The starting design was a 114-residue nanobody (VHH) modelled against a LysR substrate-binding domain-containing protein from Sphingomonadales, where it sat across a helix, a strand and neighbouring loops. All structures and binding outcomes described here were computed, and none came from an assay.

Target sequence: MSRAIAINASVAEVTDYCAKQDLGISVIEPLTSGGTRVVLNNVPDTEALRRGMKARVIETPVVRSSLYVCRMPKSYL

Starting design: DVQLQESGGGLVQAGGSLRLSCAASGSVLNNIVIGWWRQAPGKEREFVARIFIGIGTELADSVKGRFTISIDSAENTLALQMNRLKPEDTAVYYCFAFRKRMYWGQGTQVTVSS

In silico complex, binder last:
């Protein structure tokens, strides 16, 4: 179950929508390919965002900026 | 949860400057967004400026070139430097933070006399 979604909208637009709809953001970043990658606090909130911005959801592969790529946790050490 | 407290408001003549500060209970850098809104009497709350942590800043068109938003990491405060103030800038200024939800300060009054 993914809490991550890519949206064809700016960081500001996605943040404003989430704030208005009381959807908690864990991580947000601009995408090099355009749009915004956002990780919500839980799956229900992610699905609420997906429904609310349905026309703008990016289902195709995206290119993430190297500045924002998730780091591997050190738990395997 | 984030607790926010504004300071630095007051009375100033048009053309003057003020610097607002916002103290936060946790690290200001742990938020997604931190910034300022304002509300003049009888008007809706208006966006002023915000920082998307690690990404960039945004200012309202009405304050671009006059206001500067910044974070003082050593003091763990958000600041708003307001220059060339106009009577239209008269409002209660609210600090806000967004992480899991929106958090608001109590507000600080800024009054710009002509």
């Amino acid at each position: 179950m993914s809490r991550a979604i890519a949206i064809n909208a700016s960081v500001a637009e996605v943040t404003d929508y989430c704030a208005k709809q009381d959807l908690g953001i864990s991580v947000i970043e601009p995408l090099t390919s355009g749009g915004t990658r956002v990780v919500l606090n839980n799956v229900p909130d992610t699905e609420a965002l997906r429904r609310g911005m349905k026309a703008r959801v990016i289902e195709t592969p995206v290119v993430r900026s190297s500045l924002y790529v998730c780091r591997m946790p050190k738990s395997y050490l | 949860d984030v607790q926010l407290q504004e300071s630095g408001g007051g009375l100033v003549q048009a053309g003057g400057s003020l610097r607002l500060s916002c103290a936060a209970s946790g690290s200001v850098l742990n938020n997604i967004v931190i910034g300022w809104w304002r509300q003049a009497p009888g008007k809706e709350r208006e966006f002023v400026a915000r920082i998307f942590i690690g990404i960039g800043t945004e200012l309202a068109d009405s304050v671009k070139g006059r206001f500067t938003i910044s974070i003082d990491s050593a003091e763990n405060t958000l600041a708003l430097q307001m220059n060339r103030l106009k009577p239209e800038d008269t409002a209660v200024y609210y600090c806000f933070a967004f992480r899991k939800r929106m958090y608001w300060g109590q507000g600080t009054q800024v009054t710009v006399s002509s």

Residues are numbered sequentially along each chain, not by an antibody scheme. In the binder's CDR1, Ile32 lay against target Ile25. In CDR2, Arg50 formed a salt bridge with target Asp16, Phe52 covered target Val11, Ala12 and Thr15, and Gly54 made a backbone hydrogen bond to target Tyr68. Its neighbour Ile55 met target Val11, Ile28, Pro30 and Tyr68. In CDR3, Phe98 nestled among target Thr15, Cys18, Ala19 and Ile25, Arg99 paired its backbone with that of target Ile25, and Met102 rested on target Ala19.

Each variant was built on the running best, which changed only when binding was predicted to improve.

## Variant 1: Gly54→Arg

Once Gly54→Arg was introduced, the predicted interaction with the target strengthened. The backbone hydrogen bond from this CDR2 position to target Tyr68 disappeared, and the arginine only grazed that residue, so the contacts did not explain the gain. The substitution was carried forward.

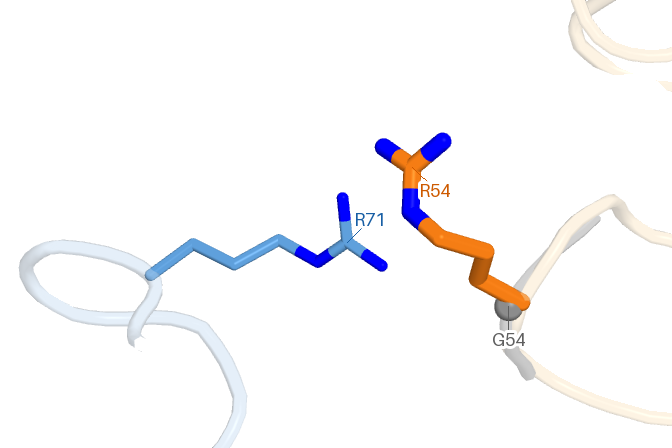
Gly54→Arg near target Arg71, with the old residue in gray, the new side chain in orange and the target in blue. In every panel, a dashed line is a polar contact in that particular model; the text follows the consensus of the predictions, so the two can differ.

## Variant 2: Ile32→Pro/Phe98→Leu

For Ile32→Pro/Phe98→Leu, the computed binding verdict was strongly unfavorable. In the running best, binder Ile32 touched target Ile25 and Ile28, while binder Phe98 spanned the helix and target Ile25. The variant could not be placed reliably. Proline constrains the backbone and leucine offers less surface than phenylalanine, so either could have contributed.

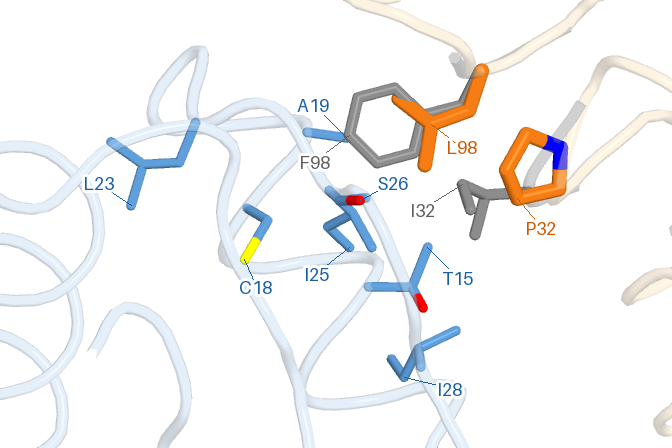
Ile32→Pro/Phe98→Leu laid onto the earlier design's pose, with target Thr15, Cys18, Ala19, Ile25 and Ile28.

## Variant 3: Phe98→Leu

Phe98→Leu, considered alone, worsened predicted binding sharply. The phenyl ring had contacted target Thr15, Cys18, Ala19 and Ile25, and with leucine no dependable binding mode emerged. This substitution was therefore damaging even without the proline, suggesting that the patch required the ring's size and flat shape as well as its hydrophobicity.

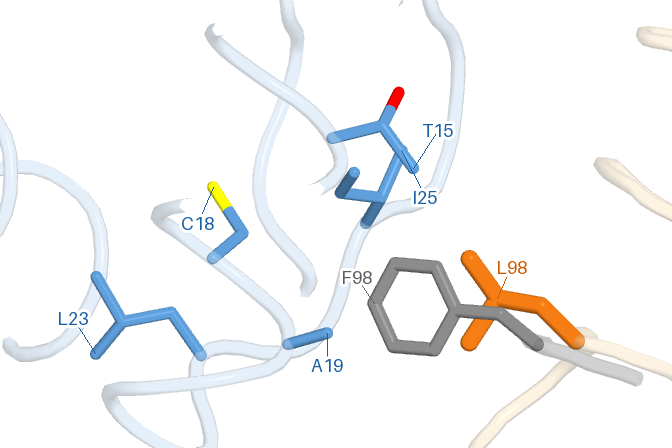
Phe98→Leu beside target Thr15, Cys18, Ala19, Leu23 and Ile25.

## Variant 4: Met102→Gln

The Met102→Gln variant looked like a better binder than the running best in the model. Glutamine kept methionine's contact with target Ala19 and added a hydrogen bond to its backbone, plausibly because an amide offers similar reach with a polar tip. Elsewhere, binder Val33 reached target Thr15, and binder Arg99 gained hydrogen bonds to the backbone of target Ile25 and Ser26. Gln102 was retained.

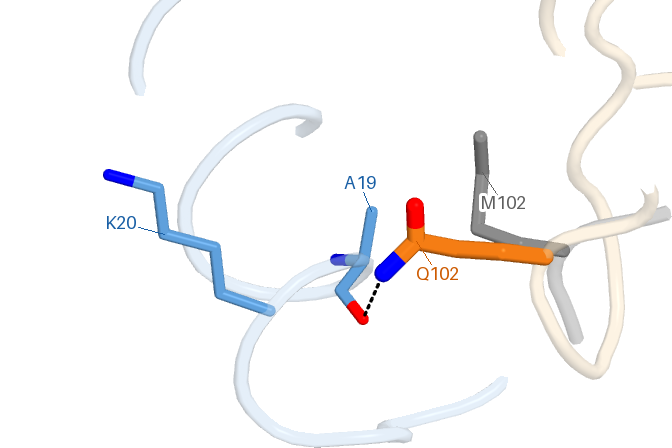
Met102→Gln next to target Ala19 and Lys20.

## Variant 5: Lys100→Arg

Lys100→Arg was predicted to leave the binder about as potent at binding as the running best. Lysine had brushed target Asp22, Leu23, Gly24 and Asn41, and arginine made similarly faint contact with all but Leu23. Exchanging one long cationic side chain for another created no firm interaction, and Lys100 stayed.

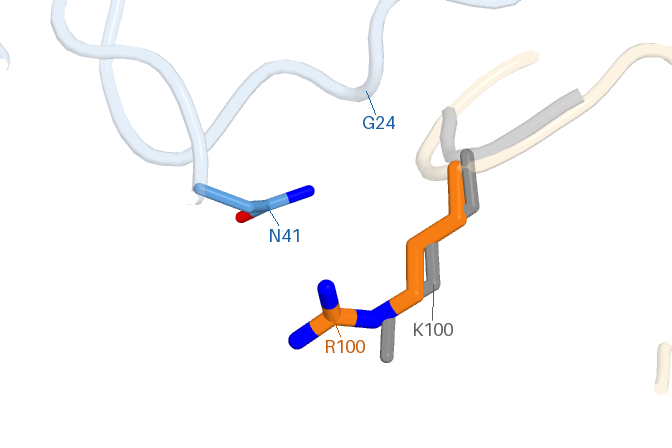
Lys100→Arg near target Gly24 and Asn41.

## Variant 6: Ile32→Met

Next to the running best, the Ile32→Met variant was expected to bind far worse. Isoleucine had rested against target Ile25 and Ile28, whereas the methionine variant had no well-defined position on the target. Both residues are hydrophobic, so the compact, β-branched shape of isoleucine probably mattered.

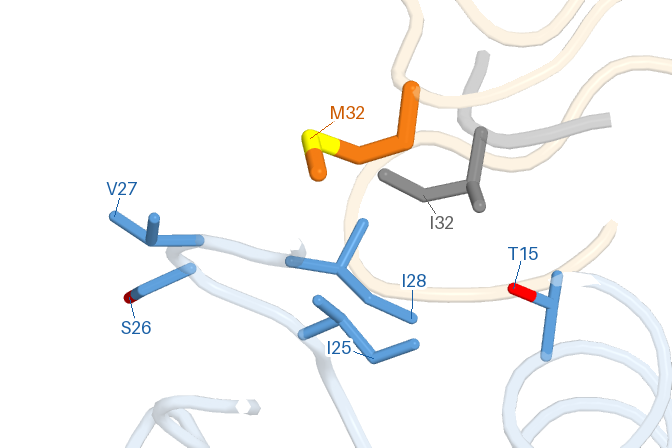
Ile32→Met with target Thr15, Ile25, Ser26, Val27 and Ile28.

## Variant 7: Ile32→His/Arg99→Asn

With Ile32→His/Arg99→Asn in place, the modelled interaction weakened greatly. Binder Ile32 had supplied nonpolar contact with target Ile25 and Ile28, and binder Arg99 had hydrogen-bonded to the backbone of target Ile25 and Ser26. No trustworthy complex was obtained for the variant. A polar imidazole may have suited the two target isoleucines poorly, but its effect could not be separated from that of the asparagine.

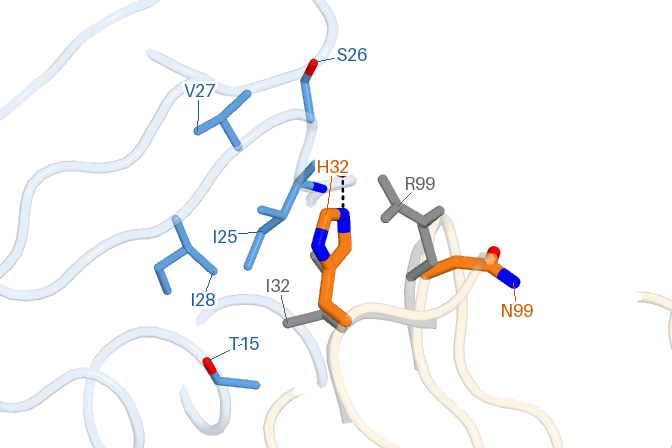
Ile32→His/Arg99→Asn with target Thr15 and the stretch from Ile25 to Ile28.

## Variant 8: Ile32→Trp

The predicted verdict on Ile32→Trp was strongly unfavorable. The fit of isoleucine against target Ile25 and Ile28 gave way to an uncertain placement of the whole binder. The indole was probably too bulky for this site, despite its larger hydrophobic surface.

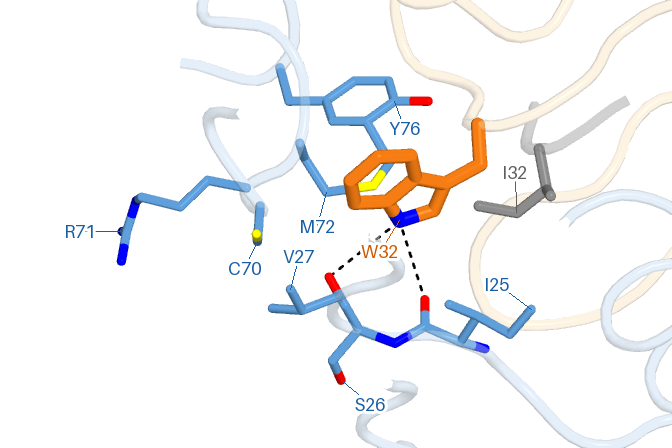
Ile32→Trp with target Ile25, Ser26, Val27, Cys70, Arg71, Met72 and Tyr76.

## Variant 9: Arg99→His/Gln102→Met

Taken together, Arg99→His/Gln102→Met made computed binding much worse. Histidine lost the arginine's hydrogen bonds to target Ile25 and Ser26 and only skimmed Ile25. Methionine still touched target Ala19 but lacked the hydrogen bond. The binder shifted, its Ile55 gaining contact with target Val11 and its Val33 leaving target Thr15. Losing backbone anchors at two sites was a likely cause, although their shares were unresolved.

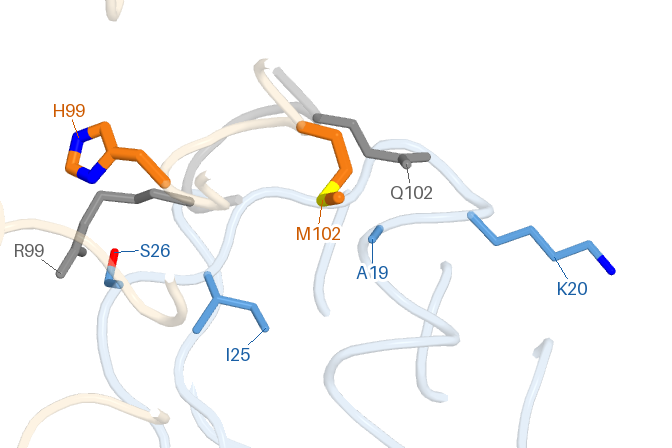
Arg99→His/Gln102→Met with target Ala19, Lys20, Ile25 and Ser26.

## Variant 10: Phe98→Ile

In the prediction, the Phe98→Ile variant looked like a far worse binder than the running best. Isoleucine scarcely reached target Thr15 and Ala19 and lost the ring's contacts with target Cys18 and Ile25. Binder Arg99 lost its backbone pairing with target Ile25, and binder Ile32 and Val33 parted from target Ile28 and Thr15, respectively. A new backbone hydrogen bond from binder Arg54 to target Tyr68 did not compensate. The ring thus appeared to help seat its neighbours.

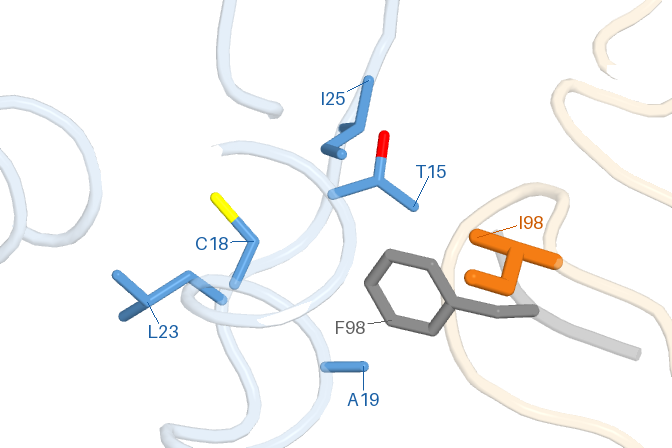
Phe98→Ile beside target Thr15, Cys18, Ala19, Leu23 and Ile25.

## Variant 11: Phe52→Leu/Gln102→Trp

Phe52→Leu/Gln102→Trp was predicted to render the binder much less potent at binding than the running best. Binder Phe52 had covered target Val11, Ala12 and Thr15, and binder Gln102 had hydrogen-bonded to target Ala19. The variant yielded no convincing arrangement. Reduced coverage of the helix, replacement of the amide by a large indole, or both could have been responsible.

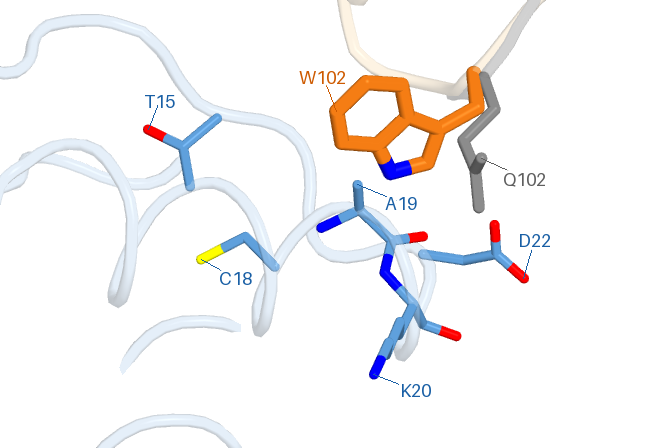
Gln102→Trp in the variant laid onto the earlier design's pose, with target Thr15, Cys18, Ala19, Lys20 and Asp22.

## Variant 12: Lys100→Gln

Compared with the running best, the Lys100→Gln variant was computed to bind better. Where lysine had made only glancing contacts with the target's loops, glutamine formed a hydrogen bond to target Asn41. Binder Ile55 also regained contact with target Val11. A neutral amide, able both to donate and to accept hydrogen bonds, was a plausible partner for asparagine. This variant became the running best.

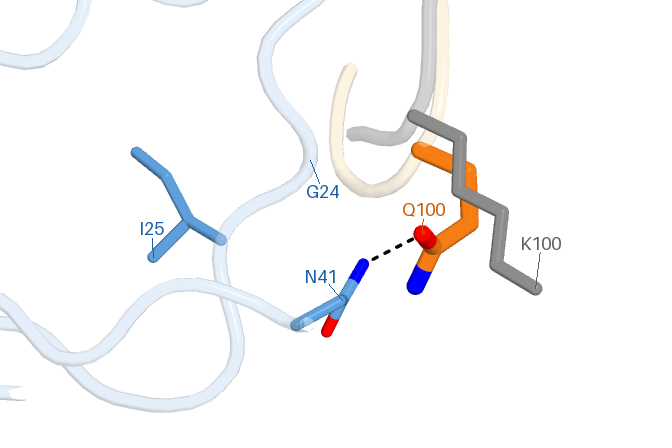
Lys100→Gln near target Gly24, Ile25 and Asn41.

## Variant 13: Arg50→Tyr/Arg99→Tyr

Once Arg50→Tyr/Arg99→Tyr was introduced, the predicted interaction weakened severely. Binder Arg50 had formed the salt bridge with target Asp16, and binder Arg99 had bonded to the backbone of target Ile25 and Ser26. The variant's position on the target was unresolved. Neutral tyrosine cannot replace the charge pair, but neither substitution could be blamed individually.

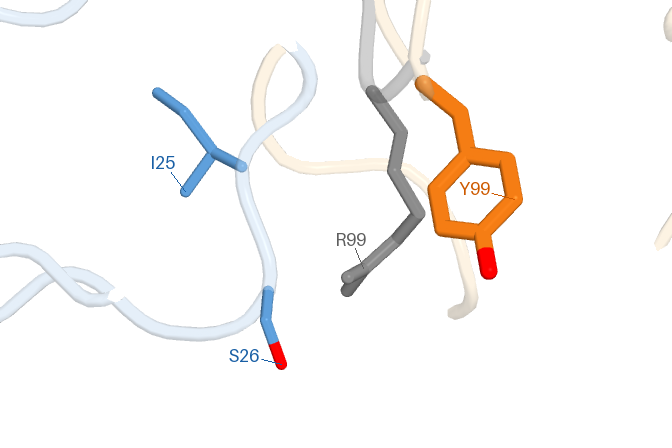
Arg99→Tyr in the variant laid onto the earlier design's pose, with target Ile25 and Ser26.

## Variant 14: Ile34→Met/Phe98→Tyr

For Ile34→Met/Phe98→Tyr, the modelled binding verdict was heavily unfavorable. Binder position 34 made no persistent target contact with either side chain. Tyr98 kept target Thr15, Ala19 and Ile25 and hydrogen-bonded to the backbone of target Leu23, but lost target Cys18. Binder Arg99 lost its backbone pairing with target Ile25, while binder Ile32 left target Ile28 and binder Val33 left target Thr15. Accommodating the hydroxyl may have displaced the ring, although an internal effect of Met34 could not be excluded.

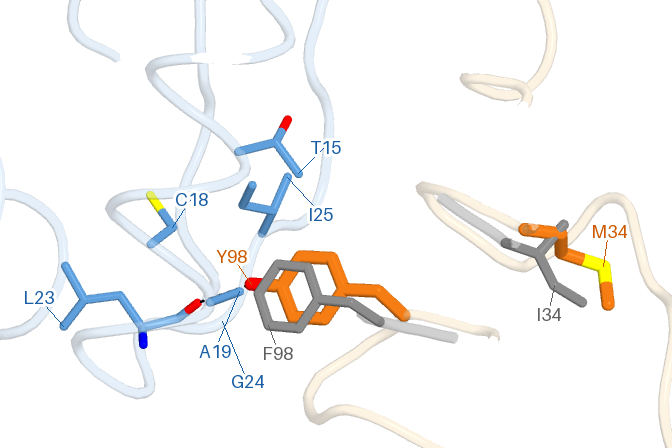
Ile34→Met/Phe98→Tyr with target Thr15, Cys18, Ala19, Leu23, Gly24 and Ile25.

## Variant 15: Arg99→Gly/Gln100→Ser

Considered as a pair, Arg99→Gly/Gln100→Ser improved predicted binding. Glycine gave up the arginine's side-chain hydrogen bonds but kept the backbone pairing with target Ile25. Ser100 added its own backbone pairing with that residue and used its backbone to bond to target Asn41, the glutamine's former partner. Binder Ile32 gained target Val27 and binder Phe98 gained target Gly24, while binder Val33 lost target Thr15. The smaller residues may together have let CDR3 settle closer to the target's main chain. Both were carried forward.

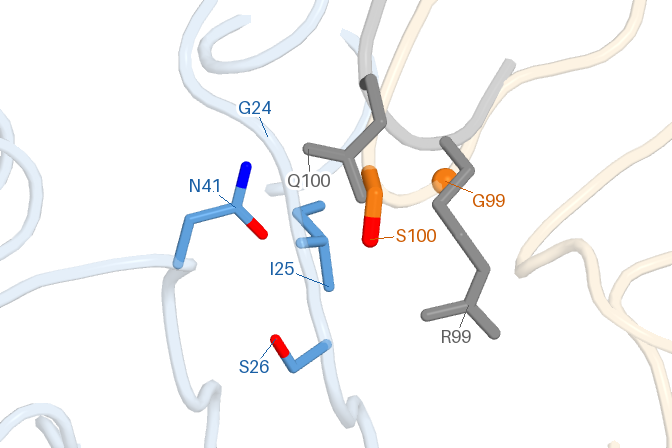
Arg99→Gly/Gln100→Ser alongside target Gly24, Ile25, Ser26 and Asn41.

## Variant 16: Ile32→Met

On this background, the Ile32→Met variant looked like a worse binder than the running best in the model. Methionine preserved the contacts with target Ile25, Val27 and Ile28, but binder Phe98 lost target Gly24. The penalty was milder than in variant 6, perhaps because the remodelled CDR3 held the binder in place, yet isoleucine remained preferred.

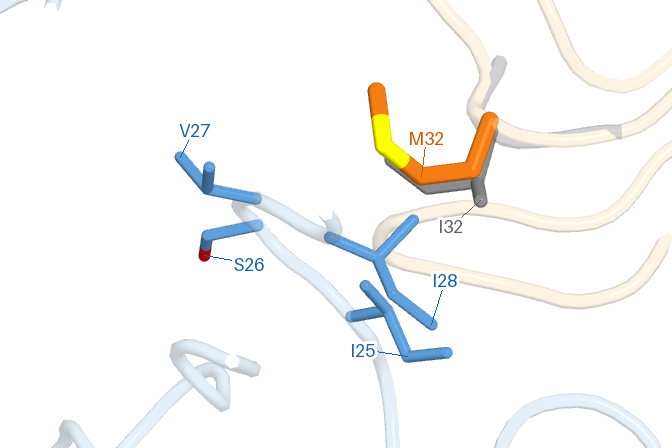
Ile32→Met against target Ile25, Ser26, Val27 and Ile28.

## Variant 17: Arg54→Leu/Ser100→Lys

Arg54→Leu/Ser100→Lys was expected to leave binding about as potent as in the running best. Arginine had lightly touched target Tyr68 and Arg71, whereas leucine made a backbone hydrogen bond to Tyr68. Lysine kept the serine's backbone bonds to target Ile25 and Asn41 and also lay against target Ser26 and Asn41. The added contacts brought no net gain, and neither substitution was kept.

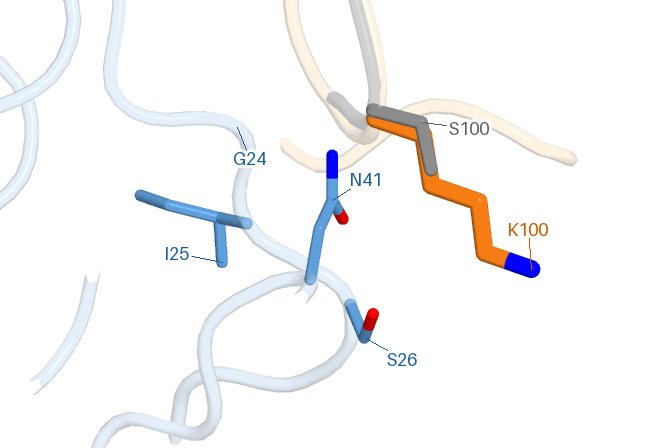
Ser100→Lys with target Gly24, Ile25, Ser26 and Asn41.

## Variant 18: Arg50→His

Next to the running best, the Arg50→His variant was predicted to bind far worse. Arginine had paired with target Asp16, and without it the binder found no reliable placement. Histidine is shorter and mostly uncharged at neutral pH, so this single substitution pointed to the salt bridge as an important anchor.

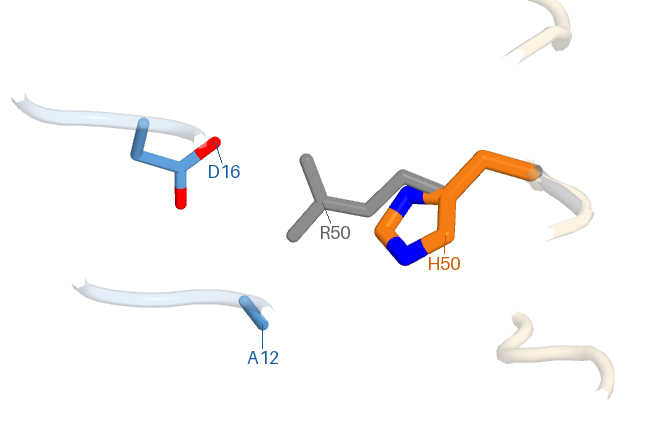
Arg50→His laid onto the earlier design's pose, with target Ala12 and Asp16.

## The final design and the target's preferences

The best design overall was variant 15, which differed from the start by Gly54→Arg/Arg99→Gly/Lys100→Ser/Met102→Gln. It was predicted to bind far better than the starting design, and its interface was modelled with confidence.

Final design: DVQLQESGGGLVQAGGSLRLSCAASGSVLNNIVIGWWRQAPGKEREFVARIFIRIGTELADSVKGRFTISIDSAENTLALQMNRLKPEDTAVYYCFAFGSRQYWGQGTQVTVSS

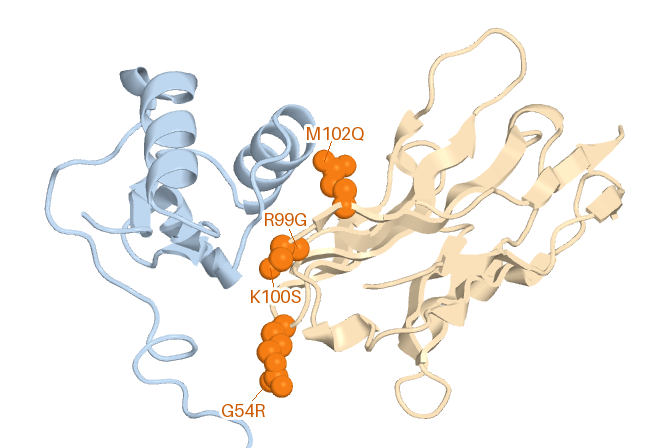
The whole final complex, with the target in pale blue, the binder in pale orange and side chains that differ from the start as orange spheres.

The predictions favored a closely fitted hydrophobic core: phenylalanine at binder position 98, between the target's helix and its Gly24 and Ile25, and isoleucine at binder position 32, against target Ile25, Val27 and Ile28. They also favored the long, cationic binder Arg50 opposite target Asp16. Binder Phe52 and Ile55 extended the nonpolar surface around target Val11, although the former was never changed alone and the latter was never changed.

Around this core, the models favored hydrogen bonds to the target's main chain, from the amide of binder Gln102 to target Ala19 and from the backbone of binder Gly99 and Ser100 to target Ile25. Binder positions 54 and 100 appeared comparatively tolerant of different side chains. The predictions argued against aliphatic replacements for binder Phe98, against longer or bulkier residues in place of binder Ile32, and against removing the charge of binder Arg50. Tyrosine at binder position 98, proline or histidine at 32, and histidine, asparagine or tyrosine at 99 also warranted caution, though each was seen only alongside another substitution.